Researcher: The target is Centromere-binding protein ParB C-terminal domain-containing protein.

Target sequence: MSNHISRRDDVNPRDGEREHGDVTFADPTNKKYPIDSEEHVRAAWSYINKQANADKYDADEVETIKGRIKRAANKYDIEISDDH

Starting antibody Fv, with heavy (HC) and light (LC) chains each numbered sequentially: VH: QVQLVQSGAEVKKPGASVKVSCKASGYPFTVGSINWVRQAPGQGLEWMGEIILLSGKTYYDEKFQGRVTMTRDTSISTAYMELSRLRSDDTAVYYCARYVKADGILKLYWGQGTTVTVSS VL: DIQMTQSPSFLSASVGDRVTITCRASQSVLIFLAWYQQKPEKAPKRLIYKASNLDSGVPSRFSGSGSGTEFTLTISSLQPEDFATYYCQQLFEDPSTFGQGTKLEIK

This is the structural model for those sequences.
Amino acid sequence: MSNHISRRDDVNPRDGEREHGDVTFADPTNKKYPIDSEEHVRAAWSYINKQANADKYDADEVETIKGRIKRAANKYDIEISDDH
Amino acid sequence: QVQLVQSGAEVKKPGASVKVSCKASGYPFTVGSINWVRQAPGQGLEWMGEIILLSGKTYYDEKFQGRVTMTRDTSISTAYMELSRLRSDDTAVYYCARYVKADGILKLYWGQGTTVTVSS
Amino acid sequence: DIQMTQSPSFLSASVGDRVTITCRASQSVLIFLAWYQQKPEKAPKRLIYKASNLDSGVPSRFSGSGSGTEFTLTISSLQPEDFATYYCQQLFEDPSTFGQGTKLEIK
């Protein structure tokens, strides 16, 4: 079971596929925040913790994205900090 | 530098098939996508479909879905478009166009075009 | 399918003129519209993406605006190399349709 993230007006999801391929995203609705590698998990965590990026989502959606990134981090055995 | 080089011109009879190739270079092949766009003589541009290069996933205009197949061979960095059951109104220049992330934006590069002539 | 209708279909103008070409979508495509220039016997070249972003290497005399169903491409001071056919394309949904084109010719 996963929480729904609404379609953003400023994003074409096909661009996410063009840029990253058909990979797992923390925001699969919009094809944003790929989490298919350690490098991408680290980048995704950095990006969602920037206020300008987080402001594109409702607070519940931000928590959903962060949760998915944290679960992917555990899967890859990498540490990420909430102090971001 | 990103390049797309397409196969040469084709002359076909109605009912035949044509397979146009699009060889990519200058950027890792599995990143991005390739679109196929055609243009009949004196006419505008017509989108045919798109293939996502990493996955091979395809999207087609429904009017071609029974006759068009888009594939790629990652080992030789080449995409293909095959159009079957050719008709005279399939006479066109066929372009491949590649999306690739470069310089922070999703850039678009075009092949030189392949003329396909379908005549009795 | 989303229909893209350009106007005018044909335009005659002089070097130095300001030129405006419009593109109307049959339903909203949000900002997911691109503009292309095509010269005879050449592949198209993208000028504008996401309605208003200038592609790299494109002269600043080109600009795009609009959202939803109405879009414009503007050339602020026409140059000899700008005589070409211009197309819009919506990238909101498949099939990713083009407008019918606007041929811009020297007066």

Modeller: All structures and binding effects here are computed predictions, so experiments might show something different.

Researcher: Characterise the predicted effect of LC L91E on binding.

Modeller: Favourable: predicted binding improves, and this variant becomes the running best. With either side chain, this CDR-L3 position makes a backbone hydrogen bond to target Asn12, so that contact doesn't explain the gain. A negative charge may suit the nearby target Arg18.

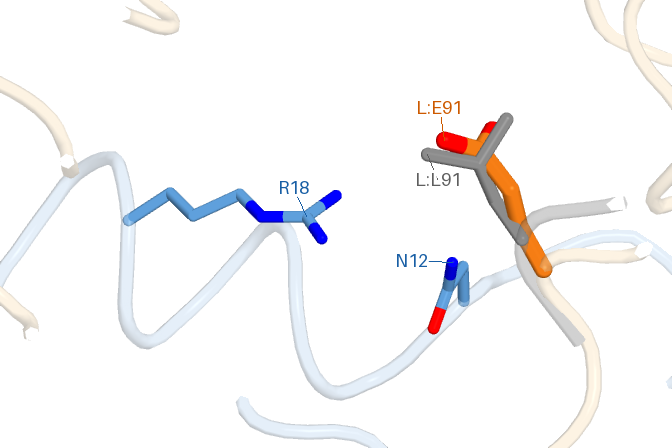
LC L91E, with the old side chain gray, the new one orange, and target Asn12 and Arg18 blue. The close-ups each come from a single predicted structure, whose polar contacts are dashed; the description keeps to bonds found in a majority of the models.

Researcher: Would one anticipate HC I52W binding less well than the running best?

Modeller: Yes, far weaker binding is anticipated. HC Ile52, in CDR-H2, rests against target Glu17 and Arg18. With tryptophan, the complex cannot be modelled reliably, perhaps because the large ring doesn't fit.

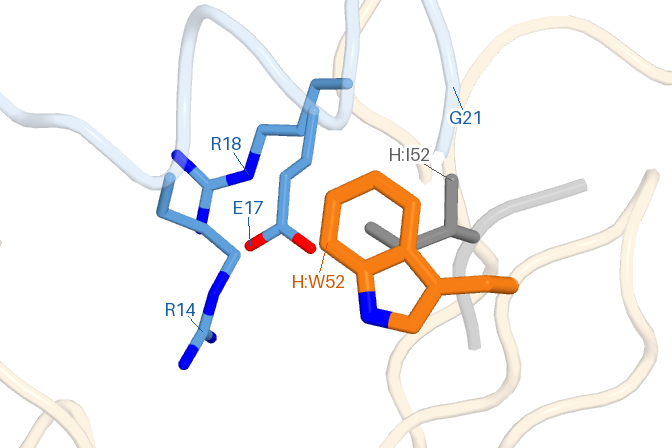
HC I52W laid onto the earlier design's pose, with target Arg14, Glu17, Arg18 and Gly21.

Researcher: Is predicted binding lost with LC F32Y?

Modeller: Yes, it is predicted to decline. The CDR-L1 phenylalanine lies against target Asp10, Val11 and Asn12. Tyrosine keeps the latter two and hydrogen-bonds to the Val11 backbone, while LC Glu91 gains a salt bridge to target Arg18. These additions may not repay the lost Asp10 packing.

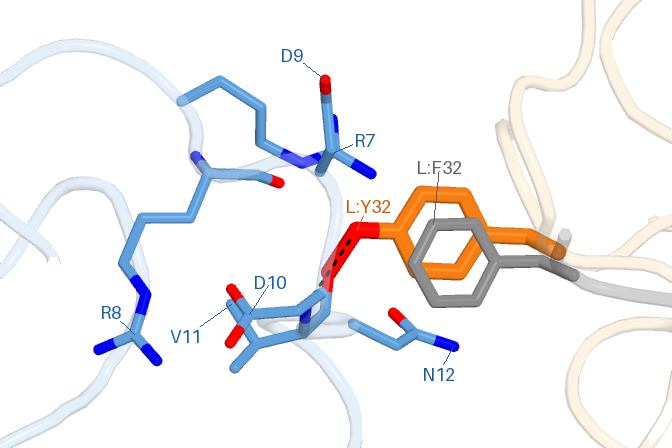
LC F32Y with target Asp10, Val11 and Asn12.

Researcher: Is HC I52V modelled as a stronger binder than the running best?

Modeller: No, as a weaker one. Valine, one carbon smaller, gives up isoleucine's packing against target Glu17 and Arg18 and only grazes Glu17 and Gly21. HC Tyr59 also stops packing against Glu17, suggesting a looser fit.

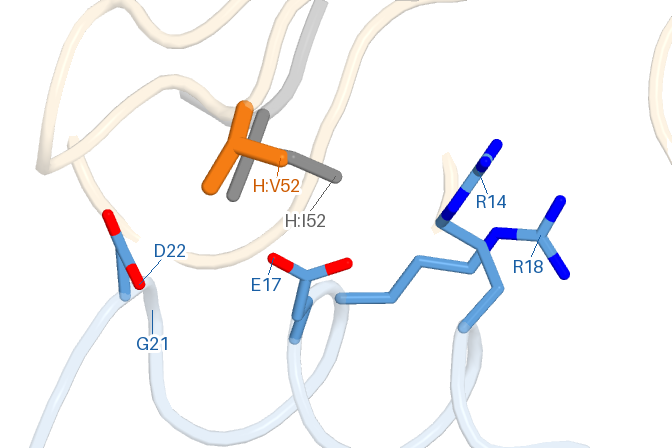
HC I52V with target Glu17, Arg18 and Gly21.

Researcher: What effect is expected from HC P28T?

Modeller: A neutral one: predicted binding is about the same, and the running best keeps proline. Neither residue makes a lasting target contact from this CDR-H1 position.

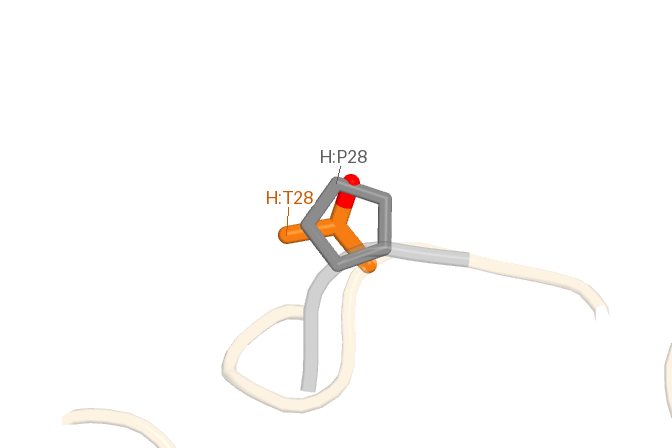
HC P28T, with no target residue close enough to draw.

Researcher: Would one anticipate weaker binding from LC D94N?

Modeller: Yes, much weaker binding is anticipated. The CDR-L3 aspartate forms a salt bridge with target Arg14, whereas asparagine offers only a hydrogen bond. The two are similar in size, so the charge probably matters.

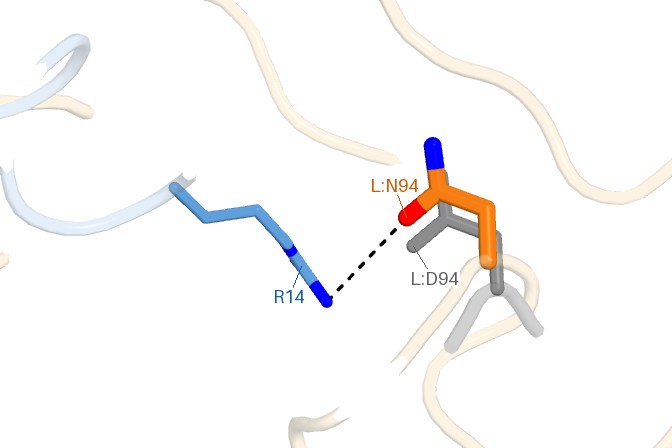
LC D94N with target Arg14.

Researcher: Does HC I52A lose binding in the model?

Modeller: Yes, modelled binding falls sharply. Alanine sits against target Gly21 and Asp22 instead of Glu17 and Arg18. HC Gly32 loses its backbone hydrogen bond to target Arg18, and HC Glu50 loses its Arg18 salt bridge and Arg14 packing. Other new contacts with target Asp22 and Glu19 apparently cannot compensate.

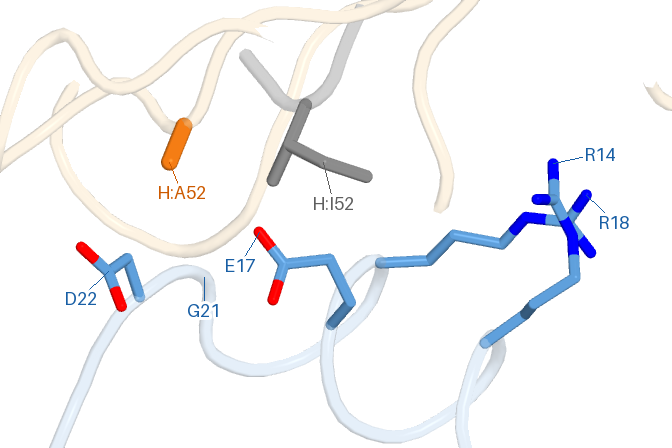
HC I52A with target Glu17, Arg18, Gly21 and Asp22.

Researcher: In your view, is LC D94E predicted to make the binder stick better?

Modeller: No, predicted binding is far worse. Glutamate keeps the salt bridge to target Arg14, but HC Tyr59 no longer packs against target Glu17. Charge alone seems insufficient: the extra methylene may disturb the geometry, though the contacts hardly explain so large a drop.

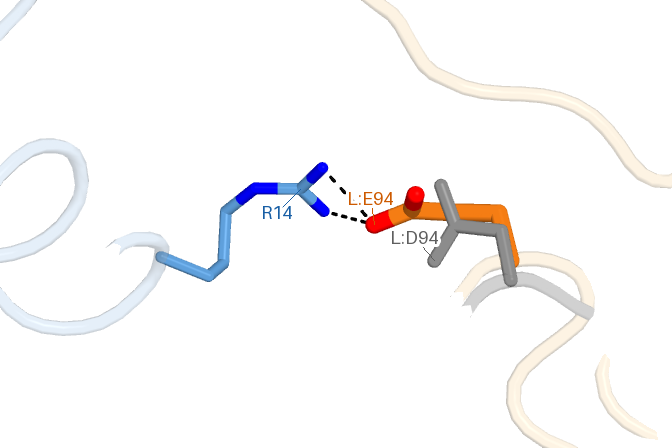
LC D94E with target Arg14.

Researcher: Is the HC I52Q variant a stronger predicted binder than the running best?

Modeller: No, it is predicted to be far weaker. Glutamine leaves target Glu17 and Arg18 to meet Gly21 and hydrogen-bond to the Asp22 backbone. Despite some new contacts elsewhere, HC Gly32 loses its bond to target Arg18, while HC Glu50 loses its hold on target Arg14 and sits near the like-charged Glu17.

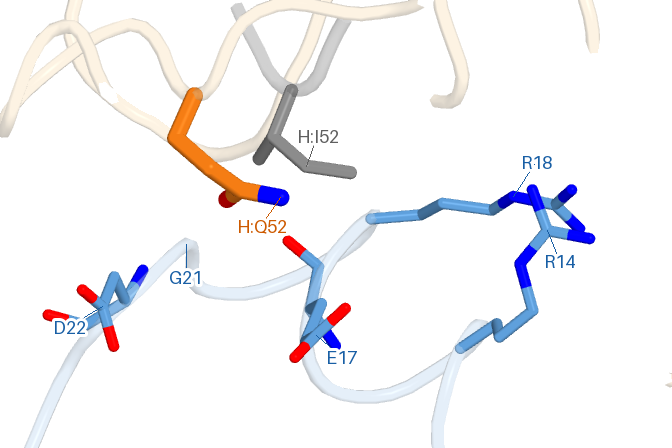
HC I52Q with target Glu17, Arg18, Gly21 and Asp22.

Researcher: Characterise the computed effect of LC I31Y.

Modeller: Unfavourable: computed binding suffers. Both isoleucine and tyrosine merely brush target Asp9 from CDR-L1, so the contacts leave this decline unexplained.

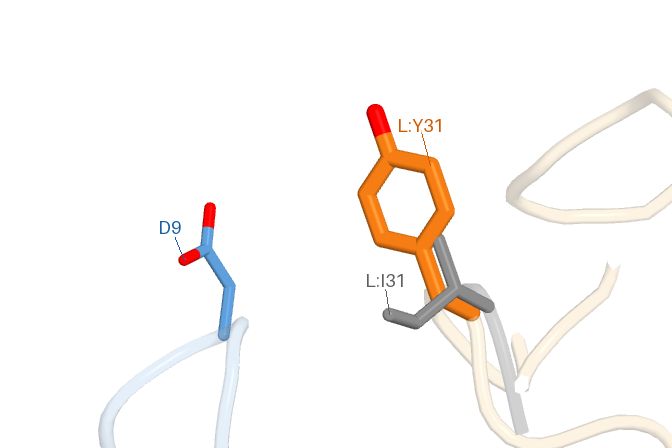
LC I31Y with target Asp9.

Researcher: Would one expect HC I52H to bind less well than the running best?

Modeller: Yes, far weaker binding is expected. Histidine keeps the packing against target Glu17 but not Arg18. HC Gly32 and HC Glu50 lose their bonds to Arg18, and the latter its packing against target Arg14. New salt bridges, from LC Lys50 to target Asp15 and LC Glu91 to Arg18, seem a poor substitute.

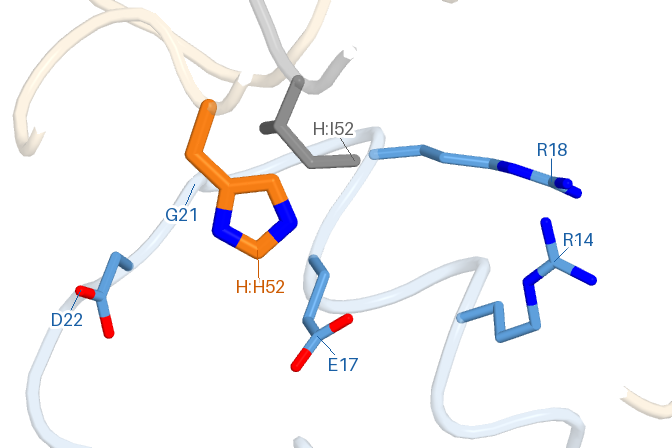
HC I52H with target Arg14, Glu17 and Arg18.

Researcher: Is binding predicted to be lost with HC E50W?

Modeller: Yes, a steep decline is predicted. This CDR-H2 glutamate forms salt bridges with both target Arg14 and Arg18. Uncharged tryptophan makes neither and leans on target Glu17. HC Ile52 shifts to target Gly21 and Asp22, and HC Gly32 loses its backbone bond, so bulk may hurt as well.

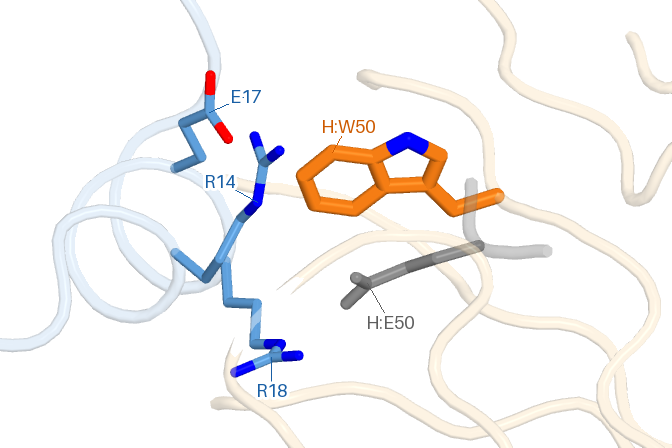
HC E50W with target Arg14, Glu17 and Arg18.

Researcher: Does HC Y99W make the binder stick better in the model?

Modeller: No, modelled binding stays roughly where it was, and tyrosine is retained. Either ring lies against target Arg18 from CDR-H3, suggesting that both supply an adequate aromatic face.

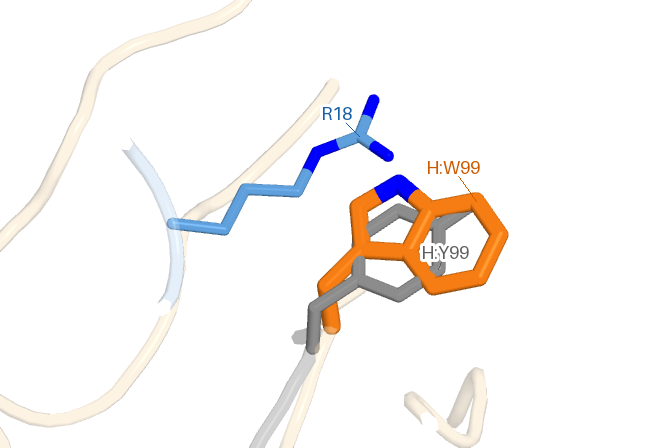
HC Y99W with target Arg18.

Researcher: Is LC I31W expected to bind more strongly than the running best?

Modeller: No, weaker binding is expected. Where isoleucine only grazes target Asp9, tryptophan presses against Asp9 and Asp10, and HC Lys57 gains contact with target Asp22. However, LC Phe32 loses its Asp10 packing, so the ring may displace a more useful contact.

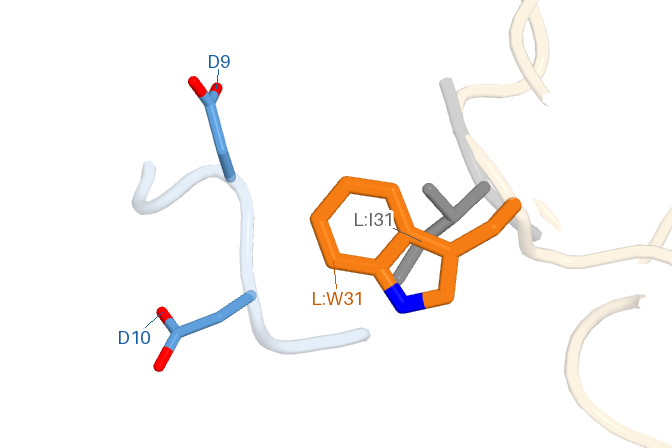
LC I31W with target Asp9 and Asp10.

Researcher: How would you characterise the predicted effect of HC K57Y?

Modeller: Unfavourable: predicted binding suffers. The CDR-H2 lysine forms a salt bridge with target Glu17, while tyrosine finds no consistent partner. LC Glu91 gains a bridge to target Arg18, apparently too little to offset the loss.

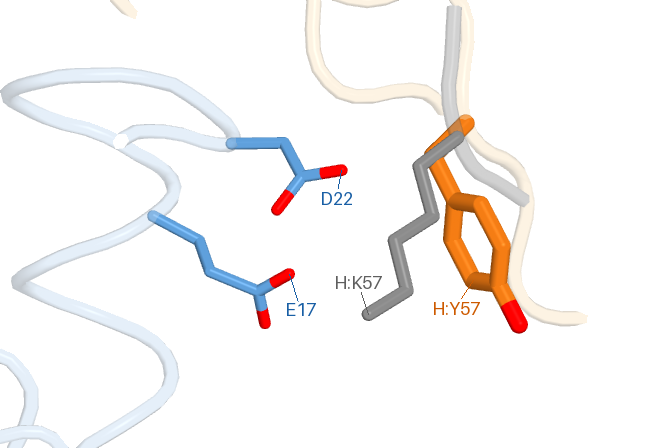
HC K57Y with target Glu17 and Asp22.

Researcher: Would one anticipate HC K101P binding less well than the running best?

Modeller: No, one would anticipate better binding, and it joins LC L91E in the running best. Proline gives up lysine's salt bridge to target Glu19 but still packs against that residue. The contacts don't account for the gain; proline's restricted backbone may steady CDR-H3 in a suitable shape.

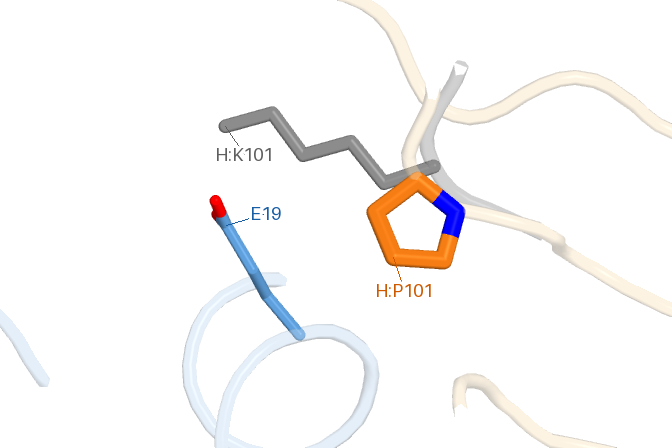
HC K101P with target Glu19.

Researcher: Is modelled binding lost with HC S33R?

Modeller: Yes, modelled binding drops greatly. The small CDR-H1 serine lightly touches target Arg18, and the arginine variant yields no dependable bound structure. Crowding and repulsion between the two arginines are plausible causes.

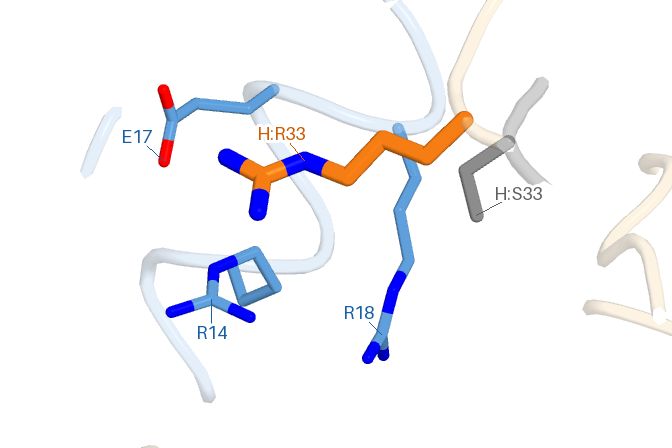
HC S33R laid onto the earlier design's pose, with target Arg14, Glu17 and Arg18.

Researcher: Would you expect HC L54Q to make the binder stick better?

Modeller: Yes, it improves predicted binding and is carried forward. Like leucine, glutamine rests against target Gly21 from CDR-H2, but it also hydrogen-bonds to the backbone of target Asp22. Adding a polar bond while preserving the packing probably explains the gain.

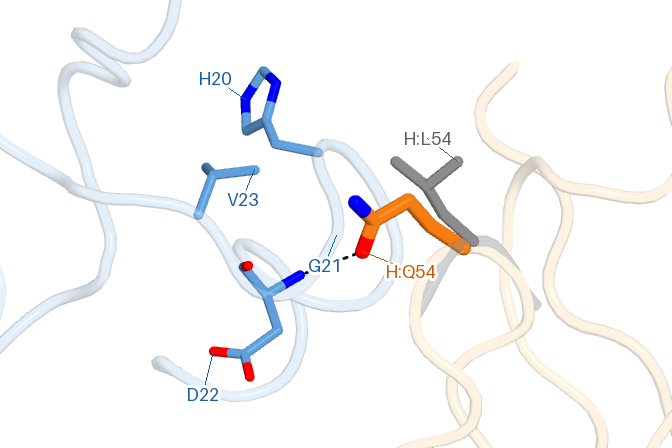
HC L54Q with target Gly21 and Asp22.

Researcher: Which design is best overall?

Modeller: LC L91E + HC K101P + HC L54Q, which is predicted to bind far better than the start and has a confidently modelled interface.

Its sequence is: VH: QVQLVQSGAEVKKPGASVKVSCKASGYPFTVGSINWVRQAPGQGLEWMGEIILQSGKTYYDEKFQGRVTMTRDTSISTAYMELSRLRSDDTAVYYCARYVPADGILKLYWGQGTTVTVSS VL: DIQMTQSPSFLSASVGDRVTITCRASQSVLIFLAWYQQKPEKAPKRLIYKASNLDSGVPSRFSGSGSGTEFTLTISSLQPEDFATYYCQQEFEDPSTFGQGTKLEIK

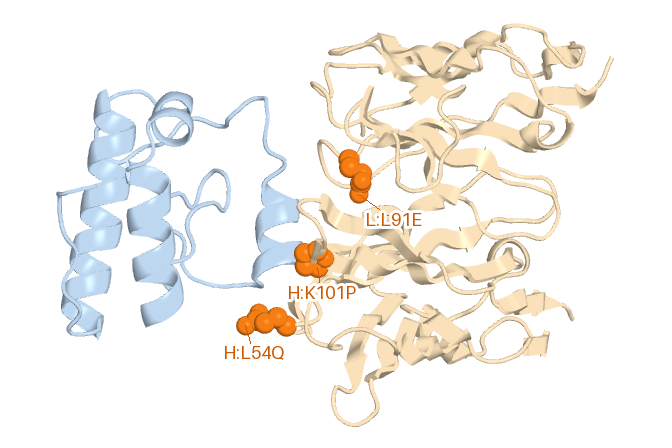
The whole final complex, with the target pale blue, the binder pale orange, and side chains that differ from the start as orange spheres.

Researcher: What does this target want from a binder?

Modeller: The predictions favour complementary charges around the target's helical Arg14, Glu17 and Arg18. HC Glu50 pairs with both arginines, LC Glu91 with Arg18 in the final design, and HC Lys57 with Glu17. LC Asp94 pairs with Arg14, and neither asparagine nor glutamate can stand in for it.

They also favour isoleucine at HC 52 over every smaller, polar or aromatic replacement tried, and an intact backbone bond from HC Gly32 to target Arg18. HC Tyr59, HC Leu106 and tyrosine or tryptophan at HC 99 pack against the same helix, with proline preferred at HC 101. Against the target's flanking loops, phenylalanine suits LC 32 and glutamine suits HC 54.

The predictions argue against large rings at HC 50, HC 52, HC 57 and LC 31, and against arginine at HC 33. Extra contacts tend not to help when established ones around the two target arginines are lost.